The target is the preprotein translocase subunit SecB from Halomonadaceae, a chaperone that holds proteins unfolded for export. The binding site spans part of its β-sheet, a neighbouring helical surface and nearby loops.

Target sequence: MDKQLIAEAAEQVEIVDIYLYSSTVSRHDEIHQNNIPEGMVQQDKLAVSVDLLELIESVEDGADSLLRARIDYGVRFVLLPVTGDEDSVHVLAEITACFAATYRYRDGLSEAAISEFMRYNAVHNTWPFWREHALRMSAEARLPRPTIPLMKPVS

Starting design, an 88-residue minibinder: KKKIYFYFQKKYNDDDDDSDFILAVKESEDDDDDDWEDSGSVVRQTAKGKNVDPWDVIFLLLRNEEAFQKFKNGEISLDELIDEYFDN

The two are predicted to dock like this:
Amino acid sequence: MDKQLIAEAAEQVEIVDIYLYSSTVSRHDEIHQNNIPEGMVQQDKLAVSVDLLELIESVEDGADSLLRARIDYGVRFVLLPVTGDEDSVHVLAEITACFAATYRYRDGLSEAAISEFMRYNAVHNTWPFWREHALRMSAEARLPRPTIPLMKPVS
Amino acid sequence: KKKIYFYFQKKYNDDDDDSDFILAVKESEDDDDDDWEDSGSVVRQTAKGKNVDPWDVIFLLLRNEEAFQKFKNGEISLDELIDEYFDN
């Protein structure tokens, strides 16, 4: 991928909106923030997809070039199988959220350049929303507090 | 078109920077698979004793298509990836 094209895409793409697309909070066992089982493991997931959208209806219609990324986040607490079993993990609790990020961009960028740029930036832009959501939901449900770090720049 | 999946796990409340973590990466077309763990087409590796946040590795793979493809295709191990991109 041409780094100059990616840099040009970064200058020509503007975030329009970030919103919660879907979410779940599920308790599968009597886990509680004050009673954490020994050996508990935190599992995390992230899935990213980028869609070229039809126009999103908007009062400020100049958005004939809109993209949407959907970022699926998840955190769950599990106990791993003990001793030689091929059984699946034992899930104690789970929090998931999908965030949508929509962007306006100038025409003339290739789909490949846009898609590659959007994957990183969509995660970068939605990460604070995911972190707040997961921390807030775990506290509300009296689940253990998940470890979800602040995103640091990579230089 | 394609959807990229990242999964990892680590021991809860482990303050030891040397703790192990597992990272798995999958790229899939068309199917919206929300399974937490996948076998078969997933590259899954353990990092041992590395002083690196698993999220920083994931963010690198999102930014760097070459690194992502090398890792996904098994051309570079997780330990080698971390040593090459994070060991300054």

All structures and outcomes here are computed, so each verdict rests on a prediction rather than an experiment. Every round mutates the current lead, the best binder design so far, and is judged against it.

## Round 1

What follows from Lys11→Tyr in the binder's first strand and Trp36→Glu in a loop?

Prediction: The variant is a far poorer predicted binder. Trp36 lies across target residues Gln43 to Lys45 and Gly74 to Arg76 and hydrogen-bonds to Glu94, whereas glutamate makes no lasting contact. Tyr11 gains packing on the target's Gly39 and Val41, while binder Arg63 leaves target Val154. Losing the broad indole ring is the likeliest cause, though it is not tested alone.

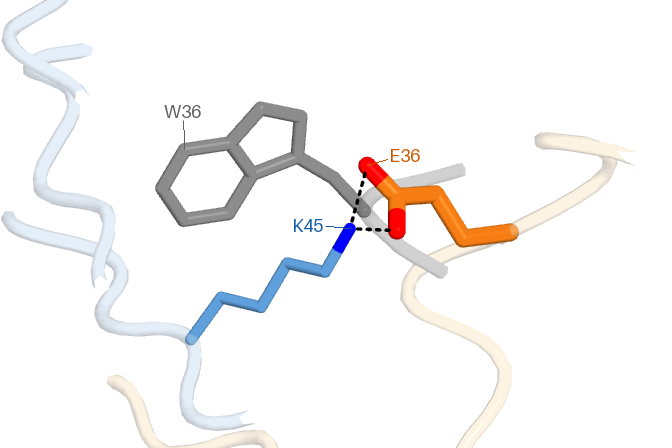
Trp36→Glu near target Lys45, with the old binder laid onto the new pose; the old side chain is gray, the new one orange and target residues blue. Only one of the repeated predictions is pictured each time, with dashes for its possible hydrogen bonds; the description keeps to bonds found in a majority of the models.

## Round 2

How does the starting design respond to Ile4→Leu in the strand and Asp34→Leu in a loop?

Prediction: Predicted affinity is essentially unchanged. Like isoleucine, Leu4 forms a backbone hydrogen bond with target Val48 and rests against Arg119, as suits a side chain of the same size. Position 34 only grazes target Lys45, charged or not.

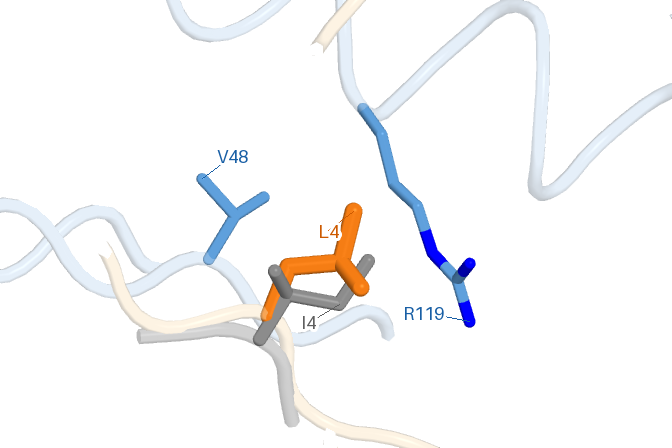
Ile4→Leu with target Val48 and Arg119.

## Round 3

What do the strand mutations Tyr5→Glu and Tyr7→Phe do?

Prediction: The variant comes out level in the prediction. Glu5 still touches target Ala47, suggesting that this contact needs no ring. Without its hydroxyl, residue 7 shifts from target Lys45 to Gln43. The salt bridge from binder Lys3 to target Asp72 also disappears, with no net penalty.

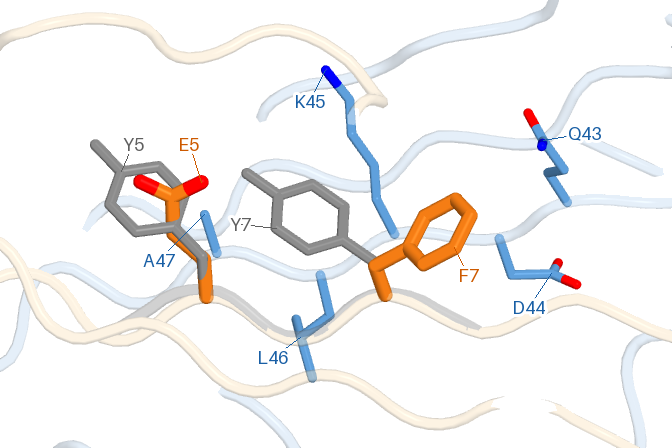
Tyr7→Phe and Tyr5→Glu beside target residues Gln43 to Ala47.

## Round 4

What is the effect of Ile4→Val together with Arg63→Ala in the first helix?

Prediction: No real change in affinity is expected. Valine, a good strand former, retains the backbone bond to target Val48 and the contact with Arg119. Ala63 still meets target Tyr120 but cannot reach Val154, so arginine's long side chain seems dispensable.

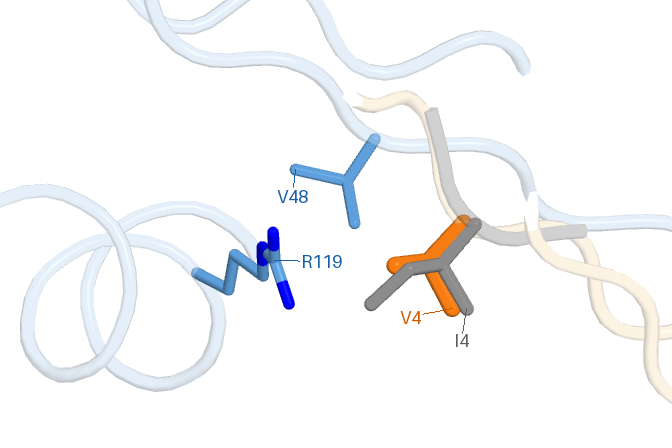
Ile4→Val with target Val48 and Arg119.

## Round 5

How do Gln9→Phe in the strand and Glu65→Lys in the second helix fare?

Prediction: Predicted affinity decreases sharply. Gln9 packs against target Val41 and Gln43 and hydrogen-bonds to the latter; phenylalanine, lacking an amide, keeps only the Gln43 packing. Glu65 sits near the like-charged target Glu116 and forms a salt bridge with Arg119, while Lys65 merely brushes Glu116. The missing hydrogen bond or a positive charge near Arg119 could be responsible.

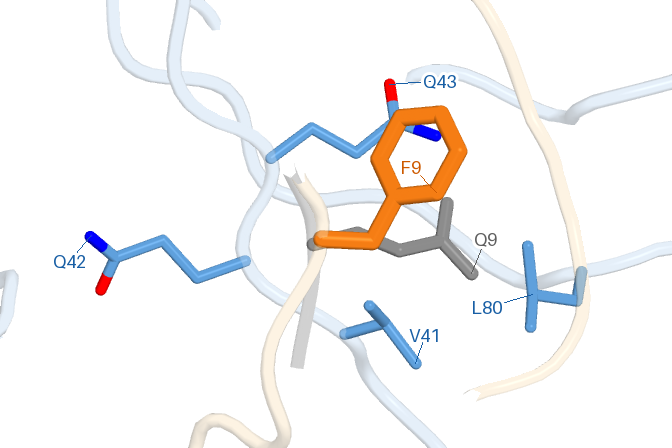
Gln9→Phe with target Val41, Gln42, Gln43 and Leu80.

## Round 6

What happens when Ile4→Leu is paired with Lys10→His, further along the strand?

Prediction: The variant is about as good a predicted binder as the current lead. Leu4 again preserves isoleucine's contacts. His10 keeps the backbone hydrogen bond to target Gln42 and adds packing there, while binder Phe59 slips off target Trp127. Backbone bonds use main-chain atoms, which helps explain how they survive side-chain swaps.

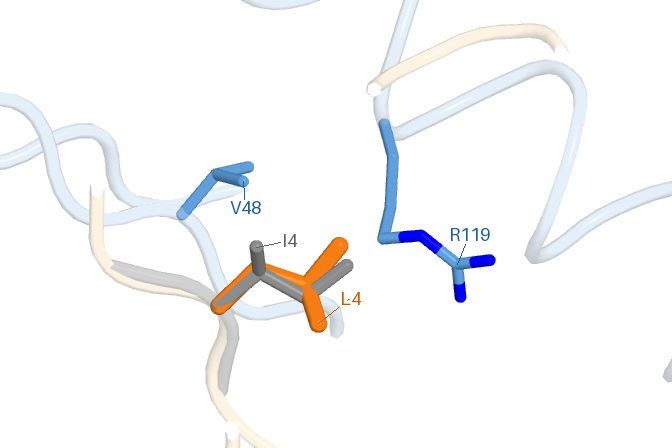
Ile4→Leu beside target Val48 and Arg119.

## Round 7

Where do Tyr5→Trp in the strand and Arg63→Ser in the first helix leave the design?

Prediction: It comes out neither ahead nor behind in the prediction. The larger Trp5 extends beyond target Ala47 to Lys45, Leu46 and Asp72. However, binder Ile4 loses its backbone bond to target Val48, and binder Phe6 its packing on target Leu46, so gains and losses may cancel. Ser63, like alanine, keeps target Tyr120 and gives up Val154.

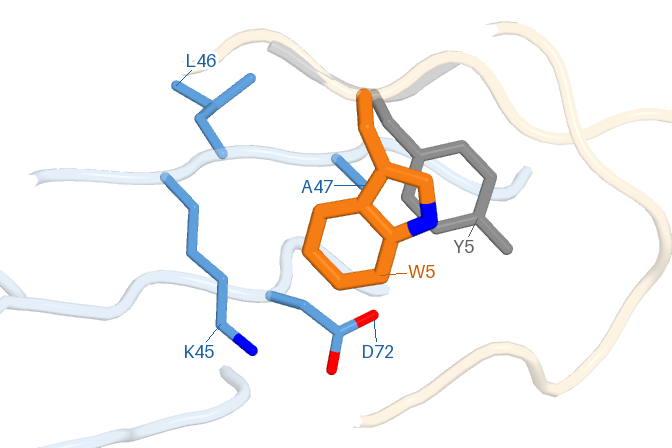
Tyr5→Trp with target Lys45, Leu46, Ala47 and Asp72.

## Round 8

What comes of Lys2→Arg near the N-terminus and Leu62→Phe in the first helix?

Prediction: The pair is expected to reduce affinity. Either residue at position 2 only skims target Val48 and Ser49. Leu62 nestles against target Tyr120 and Val123; phenylalanine keeps Val123 but trades Tyr120 for Leu46, Val48 and Arg119. The rigid ring may fit this hydrophobic spot less well. Binder Lys1 also approaches target Arg70, a possible source of repulsion.

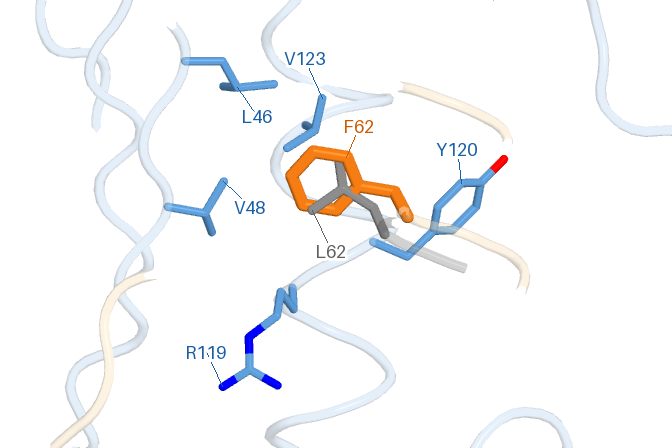
Leu62→Phe among target Leu46, Val48, Arg119, Tyr120 and Val123.

## Round 9

How does the design fare with Asp34→Tyr in a loop and Phe59→Leu in the first helix?

Prediction: It is expected to be a weaker binder. Phe59 touches target Val123, Trp127 and Met151, whereas the smaller leucine touches Tyr120 and Met151. Tyr34 gains packing on target Lys45. Poorer filling of the hydrophobic patch by Leu59 is a plausible reason, although the tyrosine could contribute.

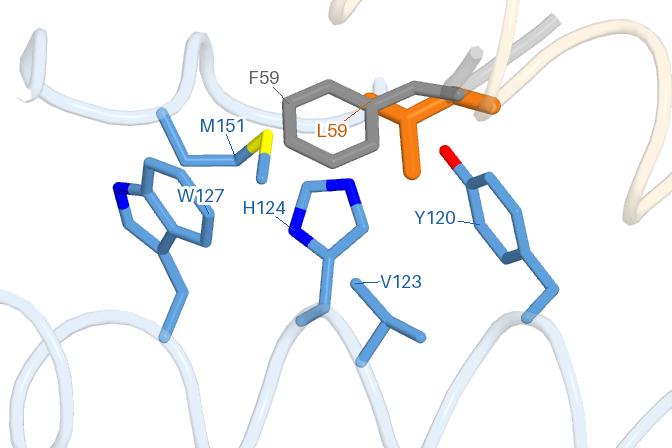
Phe59→Leu with target Tyr120, Val123, His124, Trp127 and Met151.

## Round 10

What results from Ile4→Trp and Tyr7→Trp, both in the strand?

Prediction: Predicted affinity increases, and this variant becomes the current lead. Trp4 keeps isoleucine's contacts and adds packing on target Val48 and Ser115. Trp7 moves from target Lys45 to Gln43. Binder Leu61 and Leu62 gain hydrogen bonds from their backbone to target Arg119, while binder Lys3 loses target Ala47 and Asp72.

An indole may fill the space between the target's strand and helix better than isoleucine, leucine or valine. Still, neither tryptophan is tested without the other.

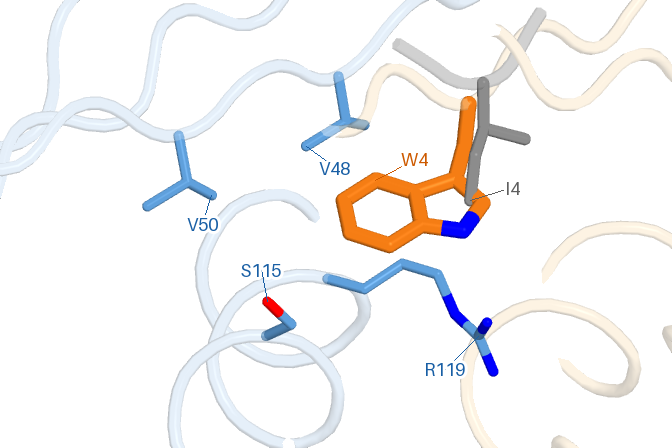
Ile4→Trp with target Val48, Val50, Ser115 and Arg119.

## Round 11

With both tryptophans carried forward, what do Asp53→Glu in a loop and Arg63→Lys in the first helix do?

Prediction: Predicted affinity holds steady. The longer Glu53 settles against target Pro149, which aspartate hardly reaches. Lys63 keeps target Tyr120 and loses Val154, just as alanine and serine do, again suggesting that the Val154 contact matters little.

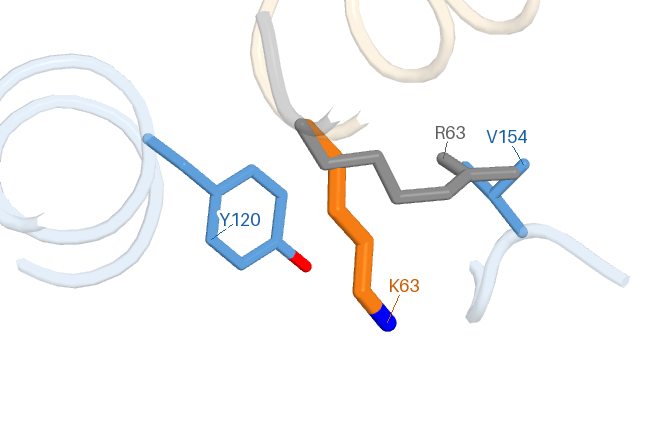
Arg63→Lys with target Tyr120 and Val154.

## Round 12

What if Asp53→Glu is combined with Glu65→Pro in the second helix?

Prediction: The variant ties with the current lead in the prediction. Glu53 again meets target Pro149. Pro65 gives up the salt bridge to target Arg119 and packs against Glu116; proline is often tolerated near the start of a helix. That bridge therefore looks expendable here, and its loss alone is an unlikely explanation for round 5.

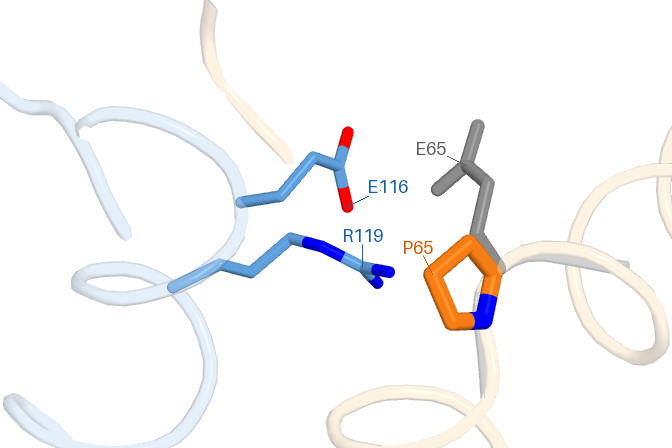
Glu65→Pro with target Glu116 and Arg119.

## Round 13

How does Glu65→Pro fare alongside the loop mutation Glu37→Leu?

Prediction: This variant is a better predicted binder and takes over as the current lead. Pro65 again exchanges the bridge to target Arg119 for packing on Glu116, and binder Lys3 regains its salt bridge with target Asp72. Residue 37 has no stable target contact before or after.

The contacts do not clearly explain the gain. Since proline brings no net benefit in round 12, Leu37 may act indirectly, perhaps through the loop carrying binder Trp36.

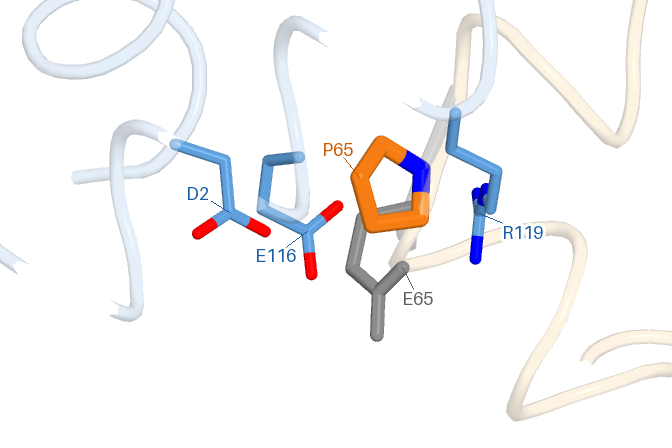
Glu65→Pro with target Asp2, Glu116 and Arg119.

## Round 14

With Leu37 and Pro65 now included, what follows from Lys10→Tyr in the strand and Asp56→Glu in the first helix?

Prediction: The variant comes out behind in the prediction. Tyr10 keeps the backbone bond to target Gln42 and adds packing and further hydrogen bonding there, but loses lysine's contact with Thr147. Glu56 still touches target Lys152 without forming aspartate's salt bridge. The charge is the same, so side-chain length may matter, though either mutation could be the cause.

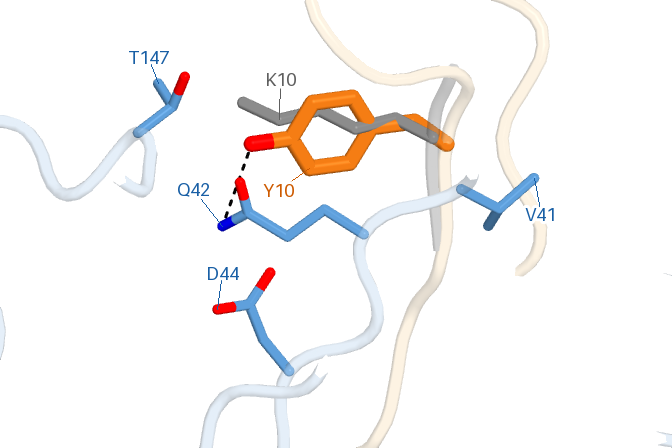
Lys10→Tyr with target Val41, Gln42, Asp44 and Thr147.

## Round 15

What is the effect of Phe6→Glu in the strand and Asp56→Asn in the first helix?

Prediction: The variant is expected to be a much weaker binder, and it adopts a different pose. Phe6 both packs on target Leu46 and pairs with its backbone, while Glu6 has no persistent contact. Neutral Asn56 loses the salt bridge and scarcely touches target Lys152. A charge beside hydrophobic Leu46 probably disrupts the strand pairing, but the changed pose makes individual effects hard to separate.

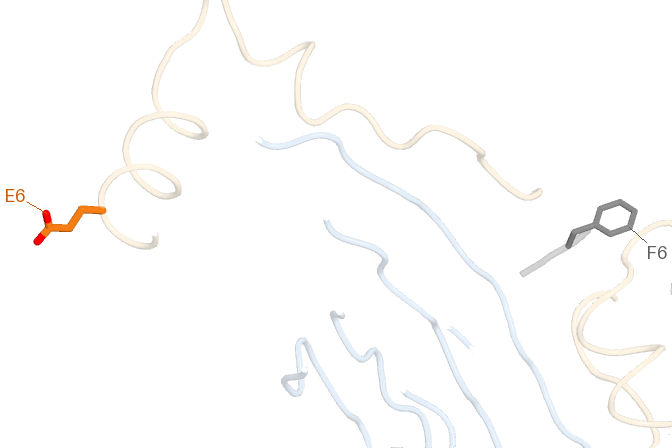
Phe6→Glu, with the old binder laid onto the new pose and no target residue close enough to draw.

## Round 16

What do Phe8→Val in the strand and Asp35→Ser in a loop do?

Prediction: Predicted affinity stays about the same. Val8 keeps the backbone bond to target Asp44 but loses the ring's packing. Ser35 gives up packing and a salt bridge with target Lys45, while binder Trp7 shifts from target Gln43 onto Lys45, perhaps compensating.

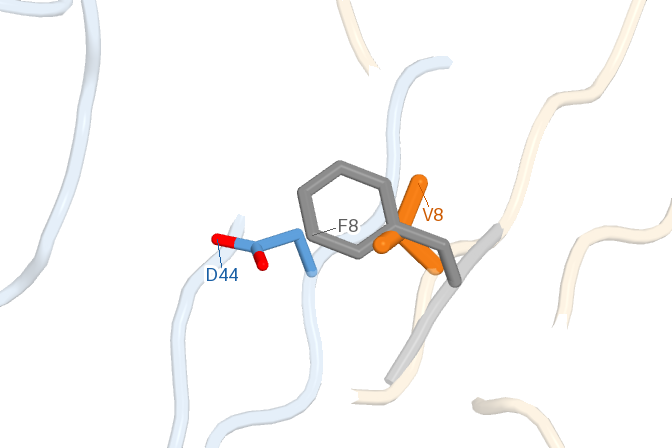
Phe8→Val with target Asp44.

## What the target wants

The best design overall comes from round 13. It carries Ile4→Trp, Tyr7→Trp, Glu37→Leu and Glu65→Pro, and is a better predicted binder than the start, with a confidently modelled interface.

Final design: KKKWYFWFQKKYNDDDDDSDFILAVKESEDDDDDDWLDSGSVVRQTAKGKNVDPWDVIFLLLRNPEAFQKFKNGEISLDELIDEYFDN

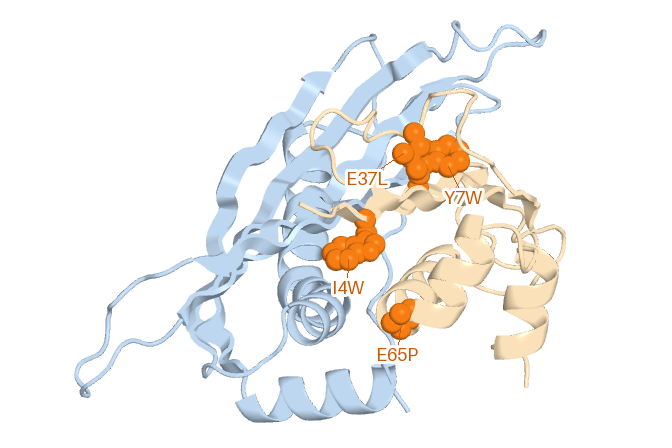
The whole final complex, with the target pale blue, the binder pale orange and side chains that differ from the start as orange spheres.

The predictions favor a binder strand that extends the target's sheet, with positions 4, 6, 8 and 10 pairing with target Val48, Leu46, Asp44 and Gln42. Along it they favor tryptophans at 4 and 7 together, a hydrophobic ring at 6 and a hydrogen-bonding glutamine at 9.

In the binder's loops, the broad ring of Trp36 covers the target's sheet, and Leu37 is favored in combination with Pro65. In the first helix, the predictions favor aromatic Phe59 against target Trp127 and Met151, aliphatic Leu62 against Tyr120 and Val123, and a short acid, Asp56, for Lys152. Binder Tyr12 and Trp55 also make extensive contacts but are never varied. Binder positions 5, 8, 35, 53 and 63 appear tolerant.

The changes to avoid, each inferred from paired mutations, are acids at binder positions 6 or 36, phenylalanine at 9 or 62, lysine at 65, leucine at 59, and replacements at 56 that break the salt bridge.